# Mutating a minibinder against a MerR-type domain

The surface covered by the binder was a mostly helical face of an HTH MerR-type domain-containing protein. It offered methionines, leucines, a cysteine and a tyrosine, interspersed with glutamines and charged side chains. The binder, a 78-residue miniprotein, met this face mainly with its first and fourth helices.

Target sequence: MYTIKQVSTLTRLSIDTIRYYEKIGLLPNIKRLPNKHRVFTQADMDRLQMITCMKKANLSLEEVKLYLGIAETSKMTPEMIAGMLQQKEKVKNQMAQLQTVLDFIDEKLAEGTWLKRKV

Starting binder: SNEEKARKLARAAYKVLAAHSEKGKEEIEEIRRMIDRGDDVQEILDALERVGAASDQPPFPRLLFRNIVAAGRQLLRQ

This is the structural model for those sequences.
């Protein structure tokens, strides 16, 4: 669950842009807390990520609404599943490479060898 | 109609492909020409899939592109 400020930070969208997307129907059914503040779910965050990519490619509002409507009501096709699994594996490999760098840094900090010269 | 919707999705997929590819510009331009002259939507989607598979799109635009093409194909199967 996210506040609009958290959404703005995570998506790099302005609060005004997020409000605009809600107003024009790209971001439907945003819940409100008893104090009337908006609350966003992970599904809302995923939707905003897709909208952002589509708008950067200059998709029209009609094209964005068409795709999102299909994505909400359709089961994932085998092609969609395969693409998501492929992307997941690529991200896992990138994380493993970065973890190797982190492990190296941690090892040198623990040893102190970077900061000491042999006499 | 589902064909009209699929044609709109094909155009959307083309836009994602064109915006995020630095290689294959002539192949991508041929797809634009297919769209503009009103070629068969199935043929346009087939061309998008083939050119997209060889494209240099970054991972997230590529995933979005593949999903848009798949959505268009699904509409034509209904």
């Amino acid at each position: 669950m996210y506040t609009i400020k958290q959404v703005s930070t995570l998506t790099r969208l302005s609060i005004d842009t997020i409000r605009y997307y809600e107003k024009i129907g790209l971001l439907p059914n945003i819940k409100r807390l008893p104090n009337k503040h908006r609350v966003f779910t992970q599904a809302d965050m995923d939707r905003l990520q897709m909208i952002t990519c589509m708008k950067k490619a200059n998709l029209s509002l009609e094209e964005v609404k068409l795709y999102l409507g299909i994505a909400e009501t359709s089961k994932m096709t085998p092609e969609m599943i395969a693409g998501m699994l492929q992307q997941k594996e690529k991200v896992k490999n990138q994380m493993a490479q970065l973890q190797t760098v982190l492990d190296f840094i941690d090892e040198k900090l623990a040893e102190g060898t970077w900061l000491k010269r042999k006499v | 109609s589902n064909e009209e919707k699929a044609r709109k999705l094909a155009r959307a997929a083309y836009k994602v492909l064109a915006a995020h590819s630095e290689k294959g510009k002539e192949e991508i331009e041929e797809i634009r020409r297919m769209i503009d002259r009103g070629d068969d939507v199935q043929e346009i989607l087939d061309a998008l899939e083939r050119v997209g598979a060889a494209s240099d799109q970054p991972p997230f635009p590529r995933l979005l592109f593949r999903n848009i093409v798949a959505a268009g194909r699904q509409l034509l199967r209904q």

Nothing was measured in a laboratory: every structure and outcome here was a computational prediction. Each variant was made from, and compared with, the best design so far, called the working design.

## Leu9→Val, Leu64→Trp and Asn67→Tyr

Modelled with the target, the variant carrying Leu9→Val, Leu64→Trp and Asn67→Tyr seemed a far weaker binder. Originally, binder Leu9 lay against target Leu66 and Tyr67, binder Leu64 against target Cys53, Met54 and Tyr67, and binder Asn67 against target Tyr67 and Met80. Two new rings near the same tyrosine may have caused crowding, but the variant had no reliable pose in which to check this.

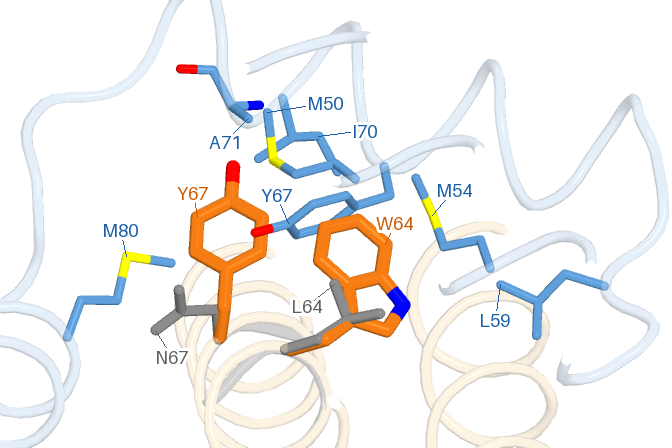
Leu64→Trp and Asn67→Tyr are overlaid on the earlier pose, with old side chains gray, new ones orange and target residues, including Met54, Tyr67 and Met80, blue. These views use one predicted model apiece and draw its polar contacts as dashes; the text counts only contacts that most of the models share.

## Lys15→Met and Phe60→Trp

With Lys15→Met and Phe60→Trp, the predicted interaction was greatly weakened. Binder Lys15 had touched target Leu59 and formed a salt bridge with Glu63, while binder Phe60 had rested on target Gln49 and Cys53. Methionine cannot form that bridge and tryptophan needs more room, so either could explain why the binder's placement became uncertain.

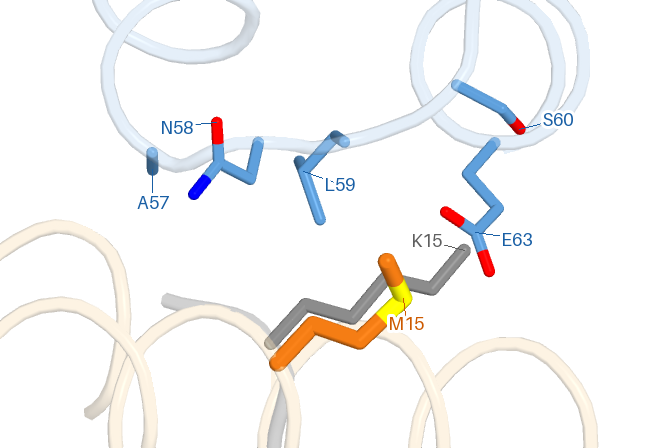
Lys15→Met is shown near target Leu59 and Glu63.

## His20→Phe and Asn67→His

The prediction placed His20→Phe with Asn67→His far above the working design, and both were carried forward. In helix 1, His20 had only grazed target Ala57, whereas phenylalanine settled against target Cys53 and Lys56. In helix 4, the new histidine retained contact with target Tyr67 and Met80, reached target Ala71 and hydrogen-bonded to the tyrosine. Binder Arg77 also gained a salt bridge to target Glu79. Both the nonpolar ring and the hydrogen-bonding ring plausibly helped, but their contributions could not be separated.

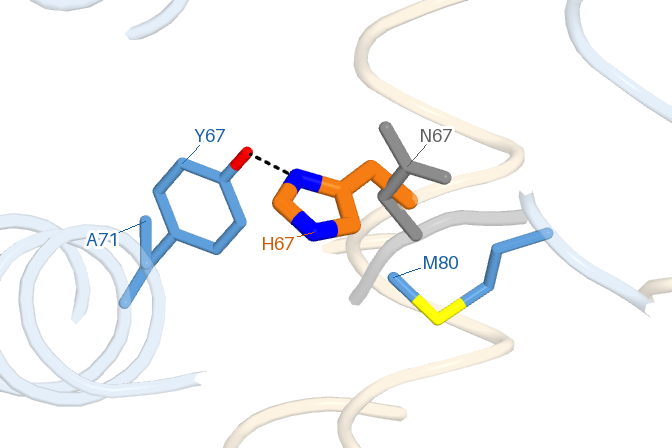
Asn67→His is shown with target Tyr67, Ala71 and Met80.

## Pro61→Phe

The modelled Pro61→Phe variant appeared to bind more weakly. Either residue at this helix 4 position touched target Cys53, but binder Phe20 shifted from that cysteine to target Ala57, and binder Arg77 lost its salt bridge. The added ring may have displaced a useful neighbour without finding a new partner.

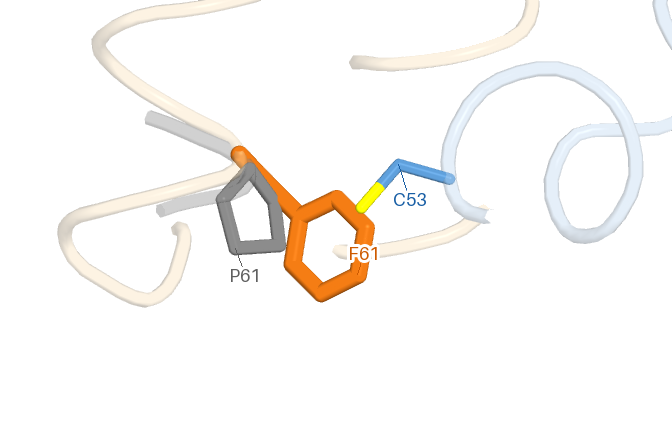
Pro61→Phe is shown beside target Cys53.

## Lys5→Phe, Arg11→His and Leu63→Ser

In the variant combining Lys5→Phe, Arg11→His and Leu63→Ser, the computed interaction was much weaker. Binder Lys5 had leaned on target Leu66, binder Arg11 had skimmed target Glu63, and binder Leu63 had met target Gln87. No dependable pose emerged, leaving the cause unresolved.

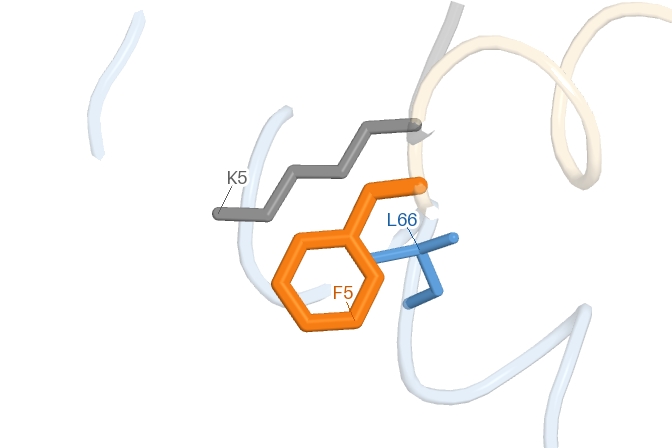
Lys5→Phe is shown beside target Leu66.

## Leu75→Val

Modelling put Leu75→Val about level with the working design, and it was not kept. The shorter helix 4 side chain still reached target Ile70, suggesting that either aliphatic residue sufficed. Binder Gln74 gained a hydrogen bond to target Ser74, while binder Arg77 lost its salt bridge, which therefore seemed dispensable here.

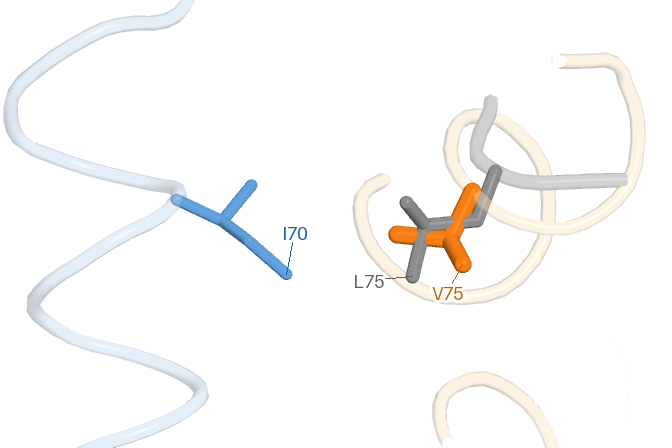
Leu75→Val is shown beside target Ile70.

## Leu63→Asn

In the modelled complex, Leu63→Asn seemed to make a far weaker binder. Leucine had lain against target Gln87, but asparagine found no lasting partner. The binder also lost the His67 hydrogen bond, the Arg77 salt bridge and the contact of its Val16 with target Ala57. Asparagine is close to leucine in size but polar, so nonpolar packing here may have helped to seat helix 4.

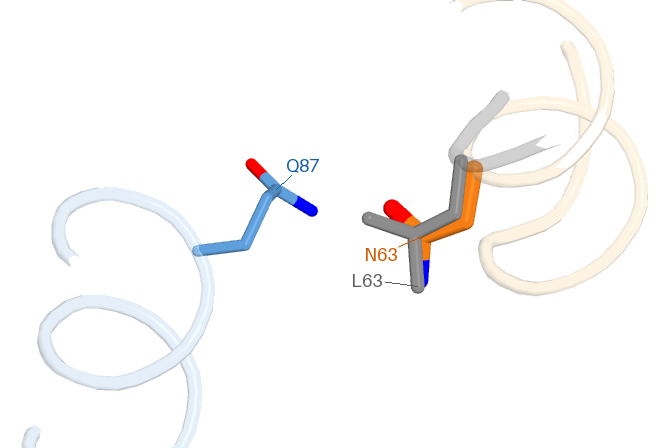
Leu63→Asn is shown beside target Gln87.

## Val16→Trp

With Val16→Trp, the predicted interaction was sharply weakened. In helix 1, valine had touched target Ala57, and tryptophan extended this to Cys53, Met54 and Leu59. However, binder Leu64 moved from target Met54 and Tyr67 toward Met50, and binder Arg77 lost its bridge. The bulky indole probably gained its contacts at the expense of better packing nearby.

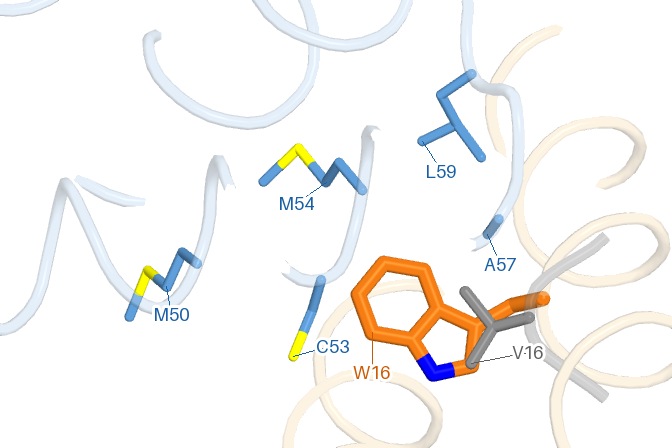
Val16→Trp is shown among target Met50, Cys53, Met54, Ala57 and Leu59.

## Lys15→Gly, Phe20→Val and Phe60→Val

The calculation ranked Lys15→Gly, Phe20→Val and Phe60→Val together far below the working design. They removed the salt bridge to target Glu63 and the rings that had covered target Gln49, Met50, Cys53 and Lys56. The binder could no longer be placed reliably, perhaps because so much side-chain surface disappeared at once.

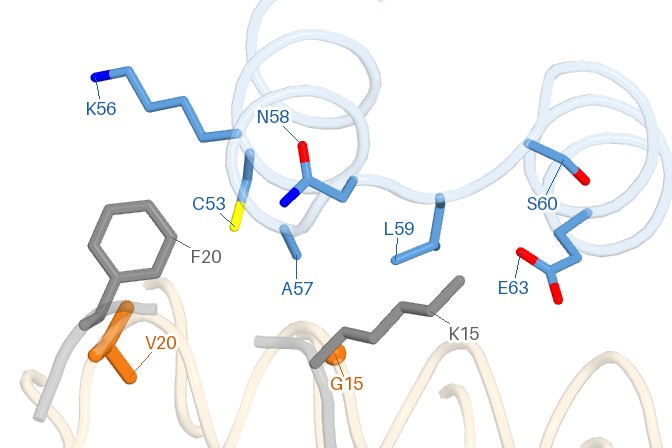
Lys15→Gly and Phe20→Val are shown near target Cys53, Lys56, Leu59 and Glu63.

## Pro59→Tyr

The Pro59→Tyr variant looked like a weaker binder when modelled. Proline, early in helix 4, had brushed target Gln87, Val91 and Gln94. Tyrosine pressed against that Gln87, but binder Leu63 lost its hold on the same residue, and binder Val16 and Ala70 lost target Ala57 and Met80, respectively. Replacing a rigid proline with a large ring may have shifted the helix.

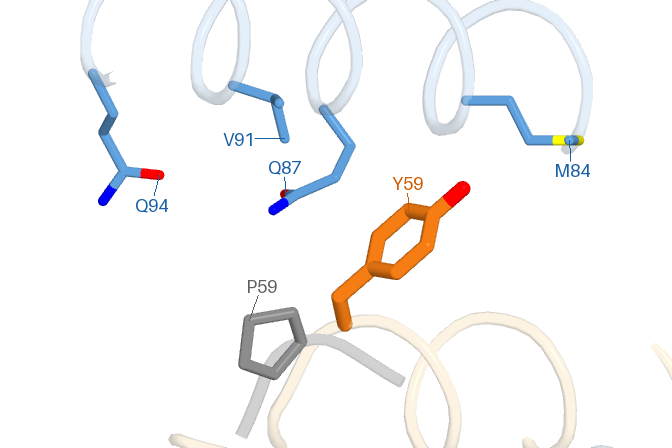
Pro59→Tyr is shown with target Met84, Gln87, Val91 and Gln94.

## Leu63→Ala

In the Leu63→Ala variant, the computed interaction was weakened. Alanine did not maintain the contact with target Gln87, and binder Arg77 again lost its bridge. The penalty was milder than with asparagine, suggesting that losing leucine's bulk was costly and introducing polarity more so.

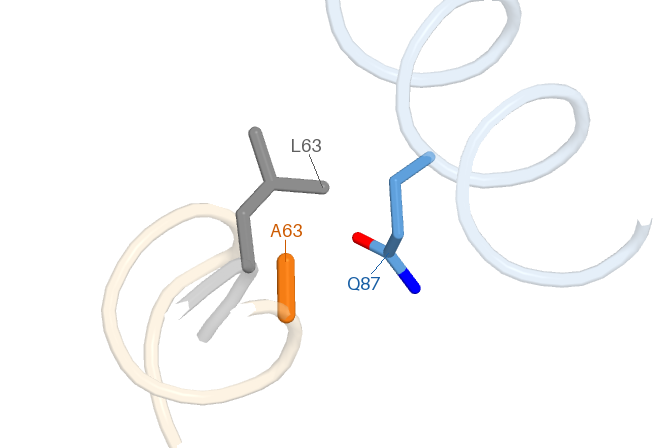
Leu63→Ala is shown beside target Gln87.

## Ala12→Ile

The prediction put Ala12→Ile above the working design, and the mutation was adopted. At this helix 1 position, both residues touched target Leu59 and Glu63. Binder Lys5 and Leu9 lost contact with target Leu66, and binder Lys8 lost its salt bridge to target Glu62. Isoleucine may have filled the space more completely, but the contacts alone did not explain the gain.

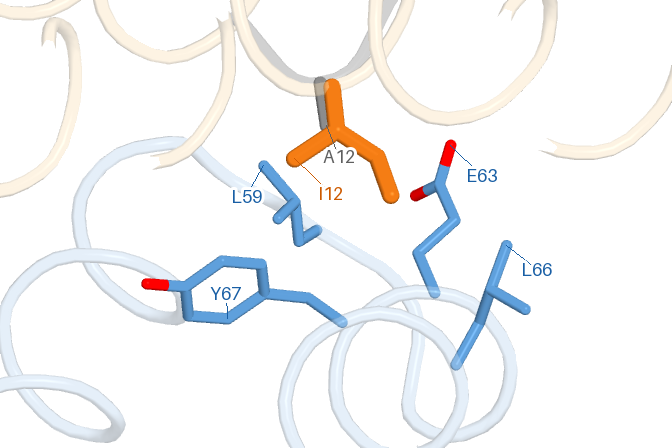
Ala12→Ile is shown with target Leu59, Glu63, Leu66 and Tyr67.

## Arg62→Tyr

Modelled with the target, the Arg62→Tyr variant seemed no different as a binder and was set aside. Tyrosine rested on target Gln87 as arginine had, although binder Phe60 lost contact with target Cys53. A positive charge was apparently unnecessary at this helix 4 position.

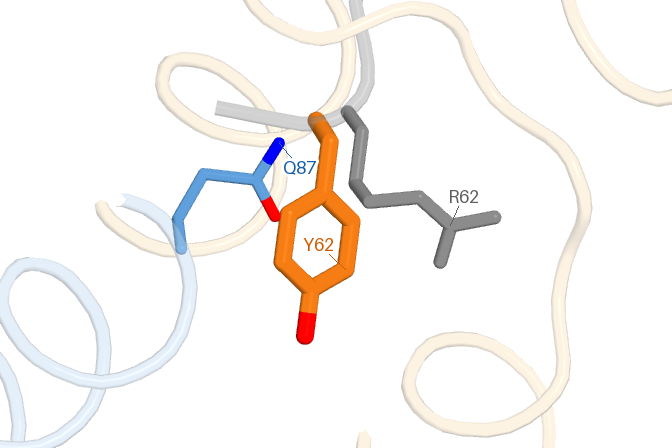
Arg62→Tyr is shown beside target Gln87.

## Phe60→Asn, Arg66→Ser and Ala71→Trp

With Phe60→Asn, Arg66→Ser and Ala71→Trp, all in helix 4, predicted binding was weakened. Asparagine only skimmed target Gln49 and Cys53, which phenylalanine had covered along with Met50. Serine lost arginine's hydrogen bond to the backbone of target Gly83. Tryptophan, replacing a scarcely engaged alanine, spread across target Tyr67, Ile70, Ala71, Ser74 and Met80, while binder His67 lost both its packing and its hydrogen bond with that tyrosine. Any of these losses could have outweighed the added surface.

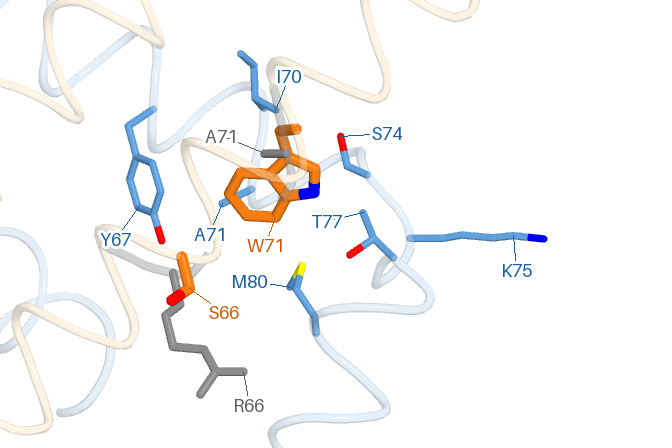
Ala71→Trp and Arg66→Ser are shown with target residues including Tyr67, Ile70, Ser74 and Met80.

## Lys15→Glu, Leu64→Lys and Ala70→Met

Modelling placed the combination of Lys15→Glu, Leu64→Lys and Ala70→Met far below the working design. Binder Lys15 had paired with target Glu63, binder Leu64 had touched target Met50 and Tyr67, and binder Ala70 had met target Met80. Repulsion between glutamates and burial of a lysine were both plausible costs, though no trustworthy pose was available to confirm either.

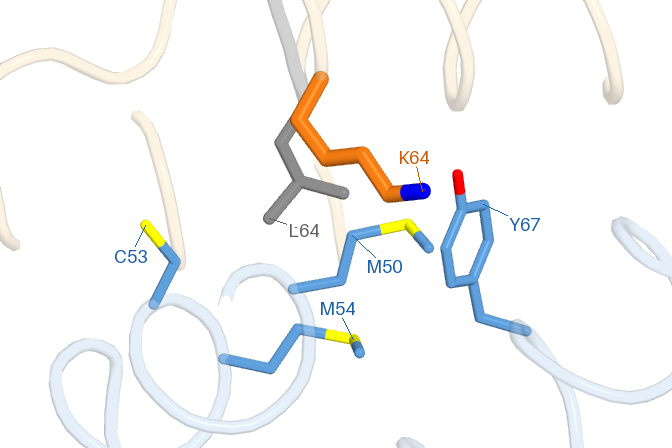
Leu64→Lys is overlaid on the earlier pose, among target Met50, Cys53, Met54 and Tyr67.

## Ala19→Gly

The modelled Ala19→Gly variant appeared to bind about equally well and was not retained. Removing this helix 1 methyl group ended its contact with target Ala57. Binder Phe20 picked up that residue and binder Leu64 reached target Cys53, which may have compensated.

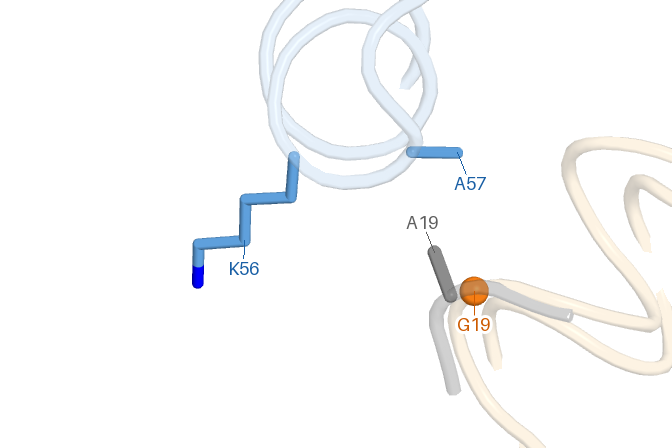
Ala19→Gly is shown beside target Lys56 and Ala57.

## Ile12→Leu, Lys15→His and Arg77→Lys

In the variant with Ile12→Leu, Lys15→His and Arg77→Lys, the predicted interaction was greatly weakened. Leucine kept isoleucine's partners, target Leu59 and Glu63. Histidine still touched target Leu59 but lost the salt bridge to Glu63, and the new lysine did not sustain the bridge to target Glu79. Histidine is mostly uncharged at neutral pH, so lost charge pairing offered one explanation, although altered branching at binder position 12 could also have mattered.

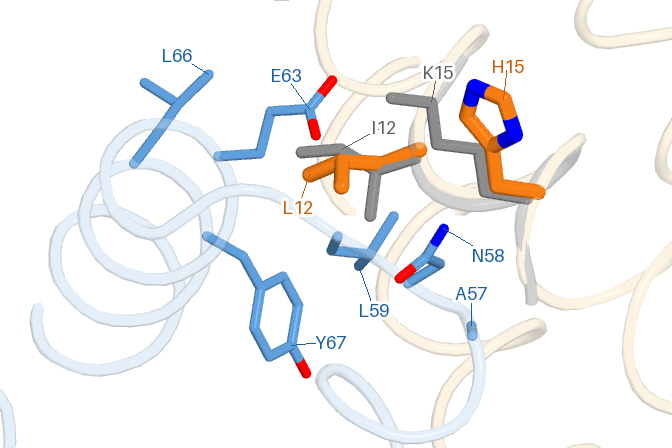
Ile12→Leu and Lys15→His are shown near target Leu59, Glu63 and Leu66.

## Val16→Ile, Ala70→Gly and Ala71→Leu

The calculation ranked Val16→Ile, Ala70→Gly and Ala71→Leu together above the working design, and all were kept. Isoleucine lightly touched target Met54, Ala57 and Leu59, where valine had grazed only Ala57. Glycine loosened the contact with target Met80. Binder Ala71 had merely brushed target Ile70 and Met80, whereas leucine nestled against target Tyr67, Ala71 and Met80.

Elsewhere, binder Leu64 gained target Cys53 and binder Gln74 hydrogen-bonded to the backbone of target Lys75, although binder Arg62 approached the like-charged target Lys90. Fuller nonpolar packing was a plausible cause of the gain, but no mutation was tested alone.

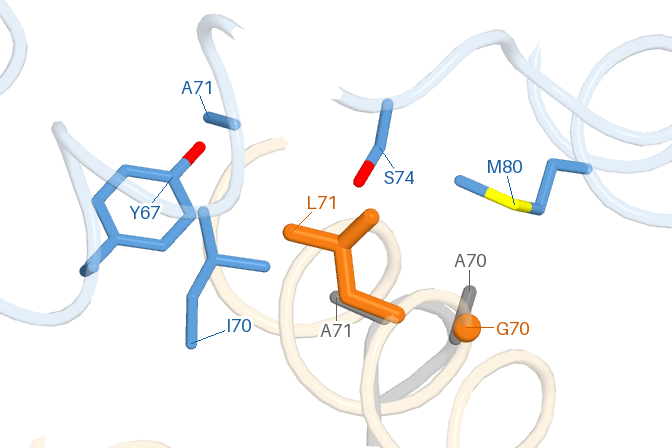
Ala71→Leu and Ala70→Gly are shown with target Tyr67, Ile70, Ala71, Ser74 and Met80.

## The resulting design

The best design overall carried Ala12→Ile, Val16→Ile, His20→Phe, Asn67→His, Ala70→Gly and Ala71→Leu. It ranked far above the start in predicted binding, with a confidently modelled interface.

Final binder: SNEEKARKLARIAYKILAAFSEKGKEEIEEIRRMIDRGDDVQEILDALERVGAASDQPPFPRLLFRHIVGLGRQLLRQ

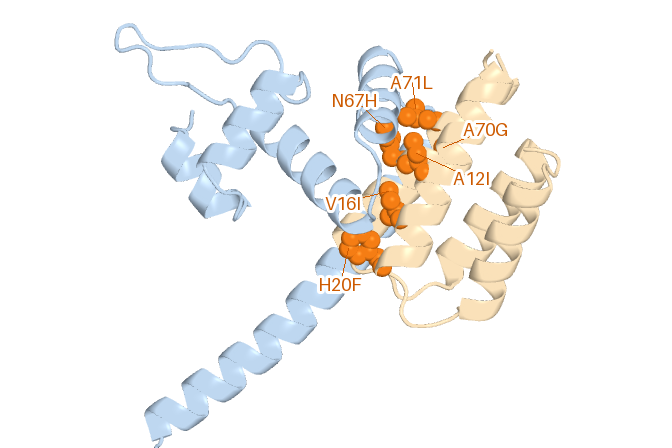
The final complex is shown with the target pale blue, the binder pale orange and side chains that differ from the start as orange spheres.

## What this target wanted from a binder

Along helix 1, the predictions favored isoleucine at binder position 12, against target Leu59 and Glu63, the only gain traced to a single mutation. They also favored designs with Phe20 over target Cys53 and Lys56, a moderate aliphatic residue at position 16, and Lys15 paired with target Glu63. Every variant replacing binder Lys15 fared far worse, though each carried other mutations.

Along helix 4, they favored binder Phe60, Pro61 and Leu64 around target Met50 and Cys53, and binder Leu63 against target Met84 and Gln87. Around target Tyr67 and Met80, the preferred design offered a hydrogen-bonding histidine at position 67 and a leucine at position 71. Binder positions 19, 62 and 75 tolerated the one substitution tried at each.

The predictions argued against a small or polar residue at binder position 63, against large aromatic rings at positions 16, 59 and 61 and, less directly, against a charge at position 64. Added bulk tended to be favored when it was modest and left the neighbouring side chains on their main partners.